Engineer: A methionine sits in a loop of our target, human Mucin-6 (MUC6), at a site lined with many polar and charged residues.

The target sequence is: GHCSLEGGSFVTTFDARPYRFHGTCTYILLQSPQLPEDGALMAVYDKSGVSHSETSLVAVVYLSRQDKIVISQDEVVTNNGEAKWLPYKTRNITVFRQTSTHLQMATSFGLELVVQLRPIFQAYVTVGPQFRGQTRGLCGNFNGDTTDDFTTSMGIAEGTASLFVDSWRAGNCPAALERETDPCS

The starting minibinder, 119 residues long, is: SEEEKIKEIREEVKKLIYESHKLLEEAQKAGDQHAAHMLINAGWLLLEALKTGDPEKISEALLHLSDALIEVAEKRGDPEAVELLLEAQELLRKALKTGDPELIKEAIKLIKEAAELLG

Folding the sequences together gives this model.
Amino acid sequence: GHCSLEGGSFVTTFDARPYRFHGTCTYILLQSPQLPEDGALMAVYDKSGVSHSETSLVAVVYLSRQDKIVISQDEVVTNNGEAKWLPYKTRNITVFRQTSTHLQMATSFGLELVVQLRPIFQAYVTVGPQFRGQTRGLCGNFNGDTTDDFTTSMGIAEGTASLFVDSWRAGNCPAALERETDPCS
Amino acid sequence: SEEEKIKEIREEVKKLIYESHKLLEEAQKAGDQHAAHMLINAGWLLLEALKTGDPEKISEALLHLSDALIEVAEKRGDPEAVELLLEAQELLRKALKTGDPELIKEAIKLIKEAAELLG
Repeated sequence: GHCSLEGGSFVTTFDARPYRFHGTCTYILLQSPQLPEDGALMAVYDKSGVSHSETSLVAVVYLSRQDKIVISQDEVVTNNGEAKWLPYKTRNITVFRQTSTHLQMATSFGLELVVQLRPIFQAYVTVGPQFRGQTRGLCGNFNGDTTDDFTTSMGIAEGTASLFVDSWRAGNCPAALERETDPCS
Repeated sequence: SEEEKIKEIREEVKKLIYESHKLLEEAQKAGDQHAAHMLINAGWLLLEALKTGDPEKISEALLHLSDALIEVAEKRGDPEAVELLLEAQELLRKALKTGDPELIKEAIKLIKEAAELLG
């Protein structure tokens, strides 16, 4: 299964459903029982222009009970707040420079993350077949059906990306008032 | 009866899911990424457990909720809430060994008290 996070806050789910959103928070990309130690993959978005509608990926976070690995657009990799030299290894995770413009996080539990650092900070998530039907978050549920990929953190299937994305917040976000709204609608 | 106890447990679990949503919103506002993740995960496990009605799955999901609430309580410096949650976990582990639904009810009561302190 493949999930991509591309410029302009574009996401393509494990079921190949594309969407775009506008947000400046940390969001849960992926939860799954297949991730050890209560693992989750998260994405951090920030403003990329002068308008509220322009946001872009600035970091990817792998969080578990043991680790908080952050790969950020300034090309620094940290674990639990400490900067690490590459290649960086734990028992289950290796982070290394794949090319001059790409970093890779490889794991023993079927998750692979490739981060493009330049020219635009982008991320590509790959999960093994054991994750089929067992994912939640911005990357969808990996069940082969795009109609329920917008399932909220409360288990409700939504028709719009914005409600779905907001439900998966895991960080300090601008007040809801700032995203309220177009008075012409 | 046993059936009445299980029905009562299911109703109390539904109330806990609602209370956990309030704490989830607070964790999200505070930027507590680990608590937000754990609370969402526990909520999903409780919803699945309610679909089956299986007391073992309810107990396992409540253990996850208790872990999430301990994360919140430790961040806020609330040792009374932590002690209630640890006691609830002990009761839930015993419920898993014995199959006694009364232990699940007692654990839910302690979890609700801890959530009140935190909310």

How do they meet?

Analyst: Mostly through the binder's second helix, with contacts from the first and third. All structures and outcomes here come from a structure prediction model, not from measurement, and real binding may differ.

Engineer: What does p.Met38Asp do in the binder's second helix?

Analyst: Binder Met38 only grazes target Arg65. With aspartate, predicted binding is weaker, so the start remains the baseline. The new carboxylate lies near the target's own Asp38, suggesting repulsion, and binder Asp67 loses its salt bridge to target Arg65.

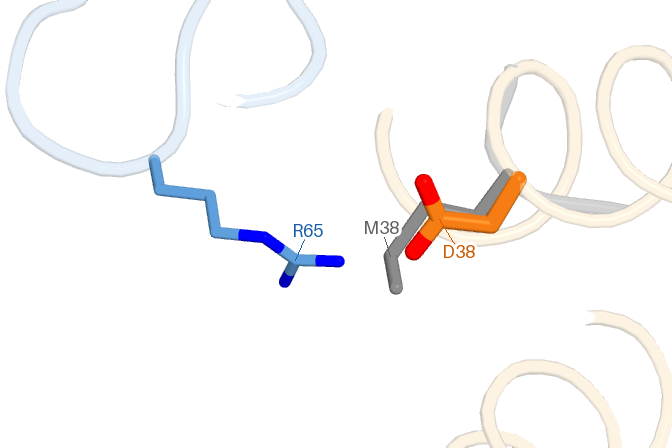
p.Met38Asp beside target Arg65, with the old side chain gray, the new one orange and target residues blue. Dashes in these pictures mark polar contacts in a single prediction; the text goes by what most predictions agree on, which may be fewer bonds.

Engineer: And p.Gly43Ile, further along that helix?

Analyst: Binder Gly43 has no consistent target contact. The candidate comes out ahead in the prediction and becomes the baseline. Ile43 rests against the loop methionine, target Met154. Covering that hydrophobic side chain probably helps, and replacing glycine may also steady the helix.

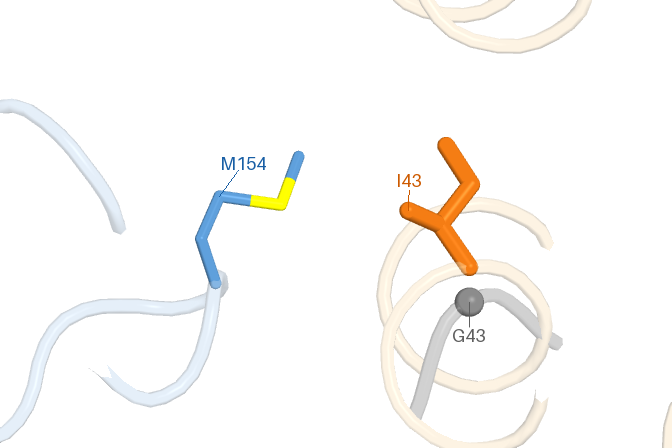
p.Gly43Ile with target Met154.

Engineer: What about p.Trp44Lys next door?

Analyst: Binder Trp44 lies against target Arg136. The mutation is predicted to be severely damaging and is dropped. No reliable bound arrangement emerges, so new contacts are unknown. An aromatic ring suits arginine's flat, cationic end, whereas lysine would plausibly repel it.

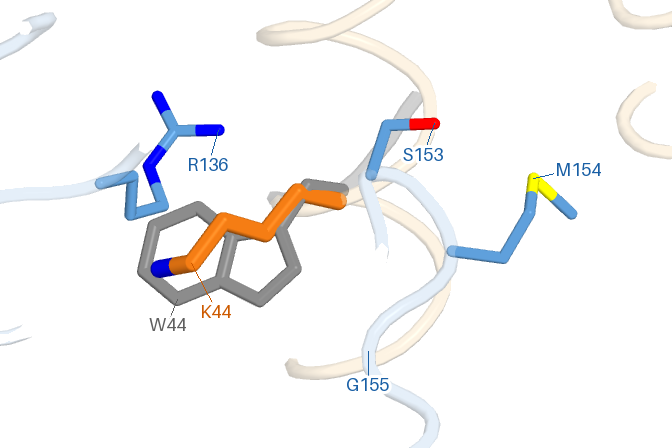
p.Trp44Lys with target Arg136, Ser153, Met154 and Gly155.

Engineer: How does p.His37Tyr fare?

Analyst: Binder His37, also in the second helix, touches target Gln31 and Ala40, and hydrogen-bonds to Gln31 and the target backbone at Asp38 and Gly39. Tyrosine scores far below the baseline, so histidine stays. The binder cannot be placed with confidence; the longer side chain probably cannot reproduce histidine's compact set of bonds.

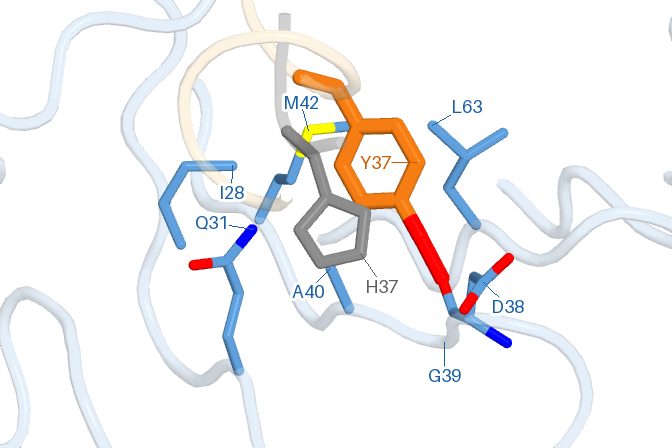
p.His37Tyr amid target Gln31, Asp38, Gly39 and Ala40.

Engineer: Suppose we take p.Lys29Thr + p.Trp44Gln.

Analyst: Binder Lys29, in the first helix, brushes target Asn172, while Trp44 covers target Arg136. Predicted binding is much weaker, and neither mutation is kept. Thr29 has no lasting contact. Gln44 still meets Arg136 and bonds to the backbone of target Ser153, but binder His34 and His37 each lose a bond to the target backbone. The missing aromatic ring is the likelier cause, though the mutations are not separated.

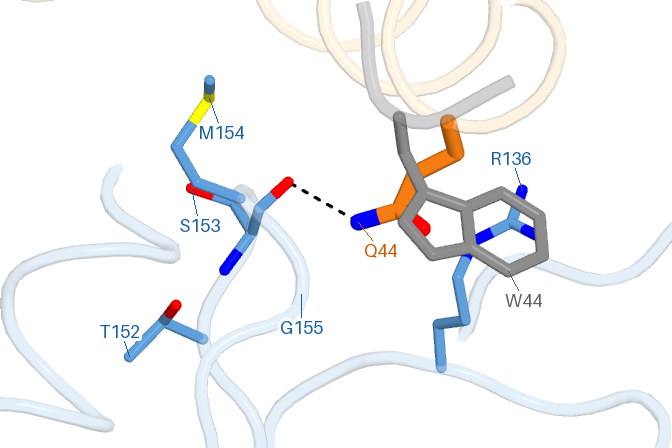
p.Trp44Gln with target Arg136 and the stretch from Thr152 to Gly155.

Engineer: What comes of p.Gln28Lys + p.His64Lys?

Analyst: Binder Gln28, in the first helix, bonds to the target backbone at Arg169 and Asn172. His64, in the binder's third helix, has no regular partner. The pair is predicted to be advantageous, and both enter the baseline. Lys28 retains only the backbone-to-backbone bond with Asn172, while Lys64 forms a salt bridge with target Asp38. That bridge may outweigh the losses, which include binder Gln33's bond to target Lys68, but neither lysine can be credited alone.

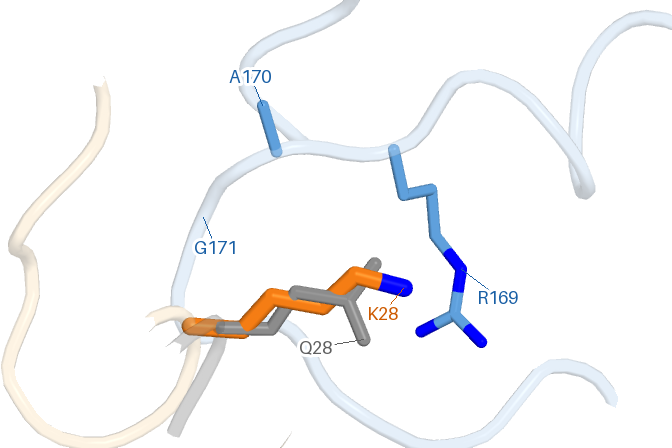
p.Gln28Lys with target Arg169, Ala170 and Gly171.

Engineer: And p.Ile40Leu?

Analyst: Binder Ile40, in the second helix, lightly contacts target Ile28, Gln31, Arg136, Ser153, Trp168 and Arg169. Leucine is far inferior by the score and is set aside. It settles against Ser153, but binder His37 loses its backbone bond to Gln31, and binder Leu47 leaves target Met154. Moving the side chain's branch point may shift how the helix sits.

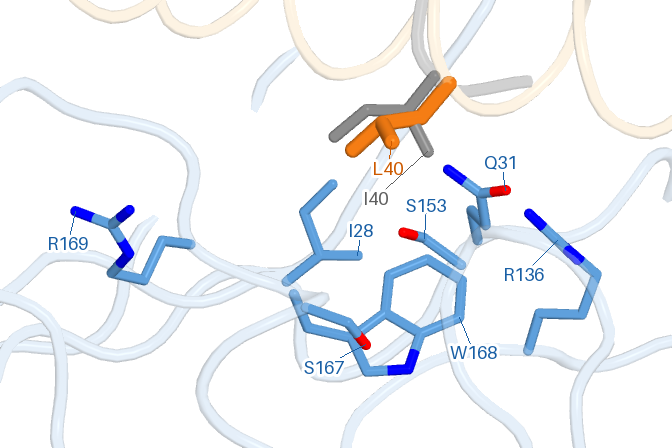
p.Ile40Leu among target Ile28, Gln31, Ser153 and Trp168.

Engineer: How about p.His21Phe + p.Lys29His + p.Ile40Gln?

Analyst: Binder His21, in the first helix, leans on target Met154; Lys29 skims target Asn172, and Ile40 has those light contacts. This candidate comes out far behind in the prediction, leaving the baseline unchanged. There is no trustworthy complex to inspect. A polar glutamine near target Ile28 and Trp168 could be costly, but any of the three may contribute.

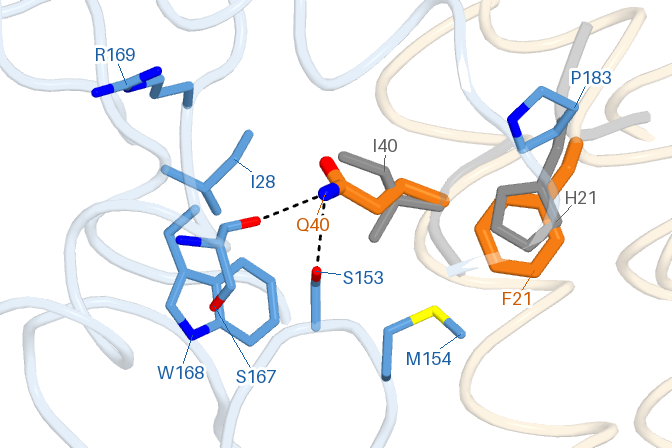
p.Ile40Gln and p.His21Phe with target Ile28, Ser153, Met154 and Trp168.

Engineer: What happens with p.Asn41Thr + p.Trp44Glu?

Analyst: In the binder's second helix, Asn41 just reaches target Gln31, and Trp44 rests on target Arg136. The pair scores below the baseline and is not retained. Thr41 hydrogen-bonds to Gln31 and Glu44 stays against Arg136, but binder Leu47 loses target Met154. Opposite charge seems not to replace tryptophan's broad surface, although threonine's share is unknown.

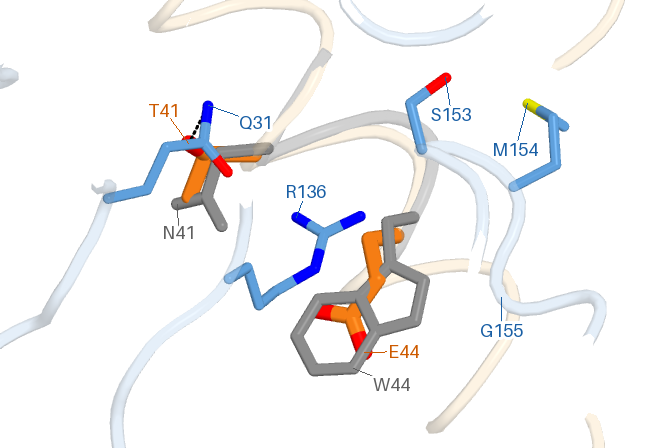
p.Trp44Glu and p.Asn41Thr with target Gln31, Arg136 and Met154.

Engineer: And p.His37Phe + p.Lys64His?

Analyst: Binder His37 bonds to target Gln31 and the nearby backbone, while Lys64 pairs with target Asp38. Predicted binding is far weaker, so both residues stay as they are. The binder's position becomes uncertain. Phenylalanine's ring cannot supply those hydrogen bonds, and histidine is mostly neutral, so two polar anchors probably disappear together.

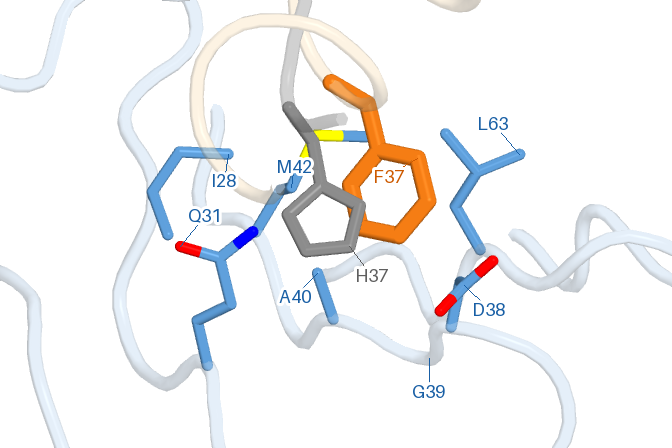
p.His37Phe with target Gln31, Asp38, Gly39 and Ala40.

Engineer: What of p.His21Arg + p.His34Tyr + p.Ile40Met?

Analyst: Binder His21 contacts target Met154. Binder His34, in the second helix, lies along target Leu63, Ser64 and Arg65 and bonds to the backbone of target Asp38. Binder Ile40 still has only glancing contacts. The candidate is slightly superior by the score and becomes the baseline.

Arg21 keeps Met154. Tyr34 holds the same stretch, touches Asp38 and bonds to the target backbone at Glu37 and Arg65. Met40 nestles against target Ile28, Ser153 and Ala170. Its flexible, nonpolar chain may fit where branched leucine and polar glutamine might not, but the small gain belongs to the trio.

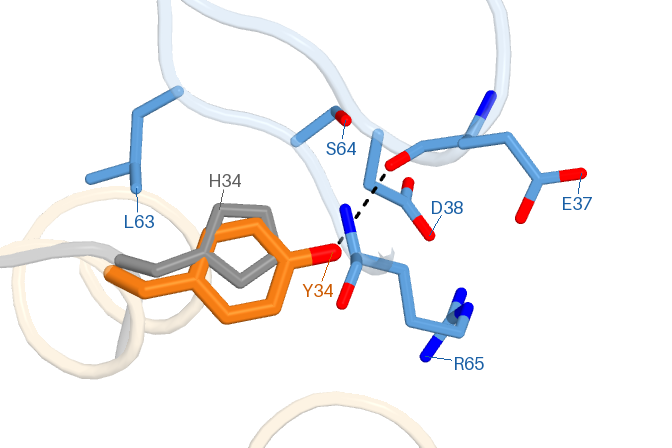
p.His34Tyr with target Glu37, Asp38, Leu63, Ser64 and Arg65.

Engineer: What does p.His37Phe do alone on this baseline?

Analyst: Binder His37 now bonds to target Gln31 and the Asp38 backbone, and touches target Ala40 and Met42. The mutation is predicted to be highly damaging and is discarded. Phe37 contacts all of those plus target Ile28, but makes none of the hydrogen bonds. Binder Lys64 also ends up near the like charge of target Arg65. Filling this pocket apparently does not compensate for leaving its polar groups unpaired.

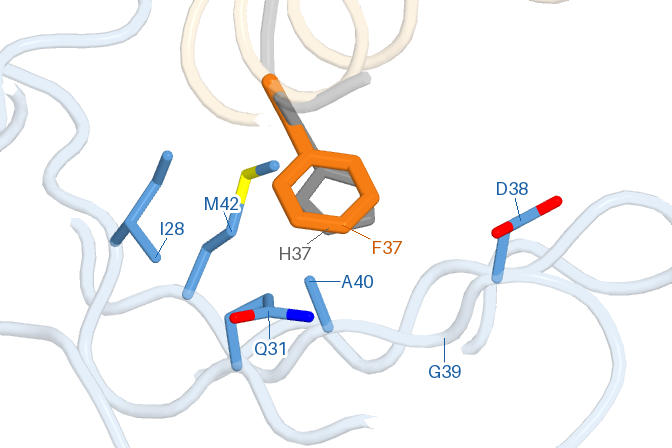
p.His37Phe with target Ile28, Gln31, Asp38, Ala40 and Met42.

Engineer: How does p.Lys28Thr + p.Gln33Leu + p.Met38Trp compare?

Analyst: Binder Lys28 shares a backbone bond with target Asn172. Binder Gln33, in the second helix, bonds to target Thr26 and Lys68 and touches target Met42, while binder Met38 now meets target Asp38. The candidate comes out behind in the prediction, and the baseline holds.

Thr28 contacts target Arg169, Leu33 contacts target Thr26, Met42 and Ala170, and Trp38 spans target Asp38 and Arg65. The bonds to Thr26, Lys68 and Asn172 vanish, however. Trading them for nonpolar contact may explain the decline, with no single mutation isolated.

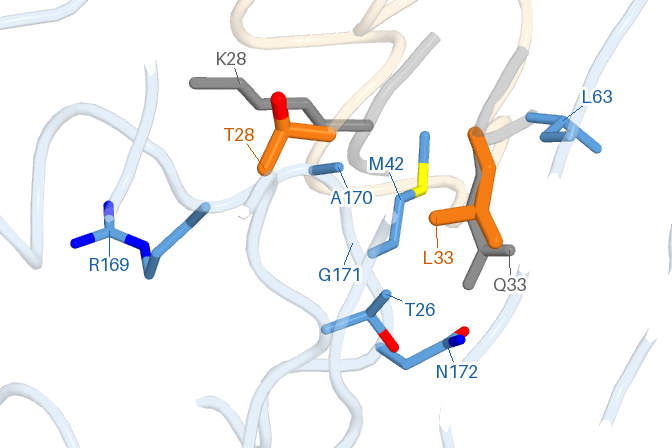
p.Gln33Leu and p.Lys28Thr with target Thr26, Met42, Arg169 and Asn172.

Engineer: And p.Gln33Phe + p.His37Ile?

Analyst: Both binder residues make hydrogen bonds, Gln33 to target Thr26 and Lys68, and His37 to target Gln31 and Asp38. The pair scores below the baseline and is not adopted. Phe33 sits against target Thr26, Met42 and Ala170. Ile37 meets target Ile28, Ala40 and Leu63, keeping its backbone bond to Gln31. Lost side-chain bonds are again a plausible cost. The contacts do not explain why the drop is smaller than with p.His37Phe.

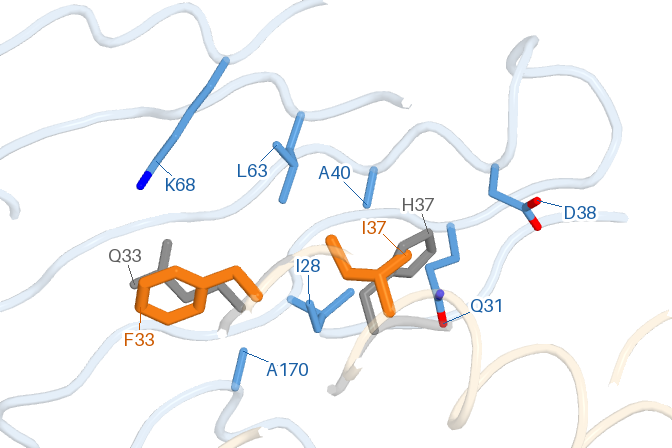
p.His37Ile and p.Gln33Phe with target Ile28, Gln31, Ala40, Lys68 and Ala170.

Engineer: Which candidate ranks highest overall?

Analyst: The one carrying p.His21Arg + p.Gln28Lys + p.His34Tyr + p.Ile40Met + p.Gly43Ile + p.His64Lys. Its predicted binding is far stronger than the start's, and its interface is modelled with confidence.

Its sequence is: SEEEKIKEIREEVKKLIYESRKLLEEAKKAGDQYAAHMLMNAIWLLLEALKTGDPEKISEALLKLSDALIEVAEKRGDPEAVELLLEAQELLRKALKTGDPELIKEAIKLIKEAAELLG

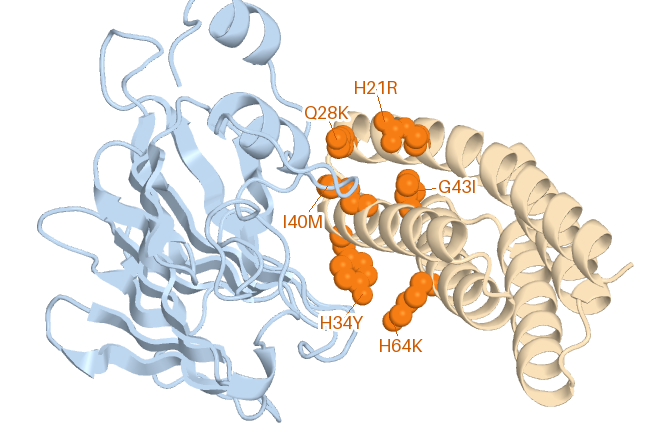
The whole final complex, with the target pale blue, the binder pale orange and side chains that differ from the start as orange spheres.

Engineer: So what does this target want from a binder?

Analyst: The predictions favor a second helix that combines hydrogen bonds with well-placed hydrophobic side chains. Its core is histidine at binder position 37, bonding to target Gln31 and the Asp38 backbone, tryptophan at 44 against target Arg136, and isoleucine at 43 against target Met154.

With less certainty, because the mutations come in groups, they favor binder Gln33 for target Thr26 and Lys68, binder Tyr34 along the target's Leu63 loop, a flexible methionine at binder position 40, and binder Lys64 opposite target Asp38.

They disfavor an acid at binder position 38, leucine at 40, charged or polar replacements for Trp44, and exchanging the hydrogen bonds at 33 or 37 for hydrophobic bulk.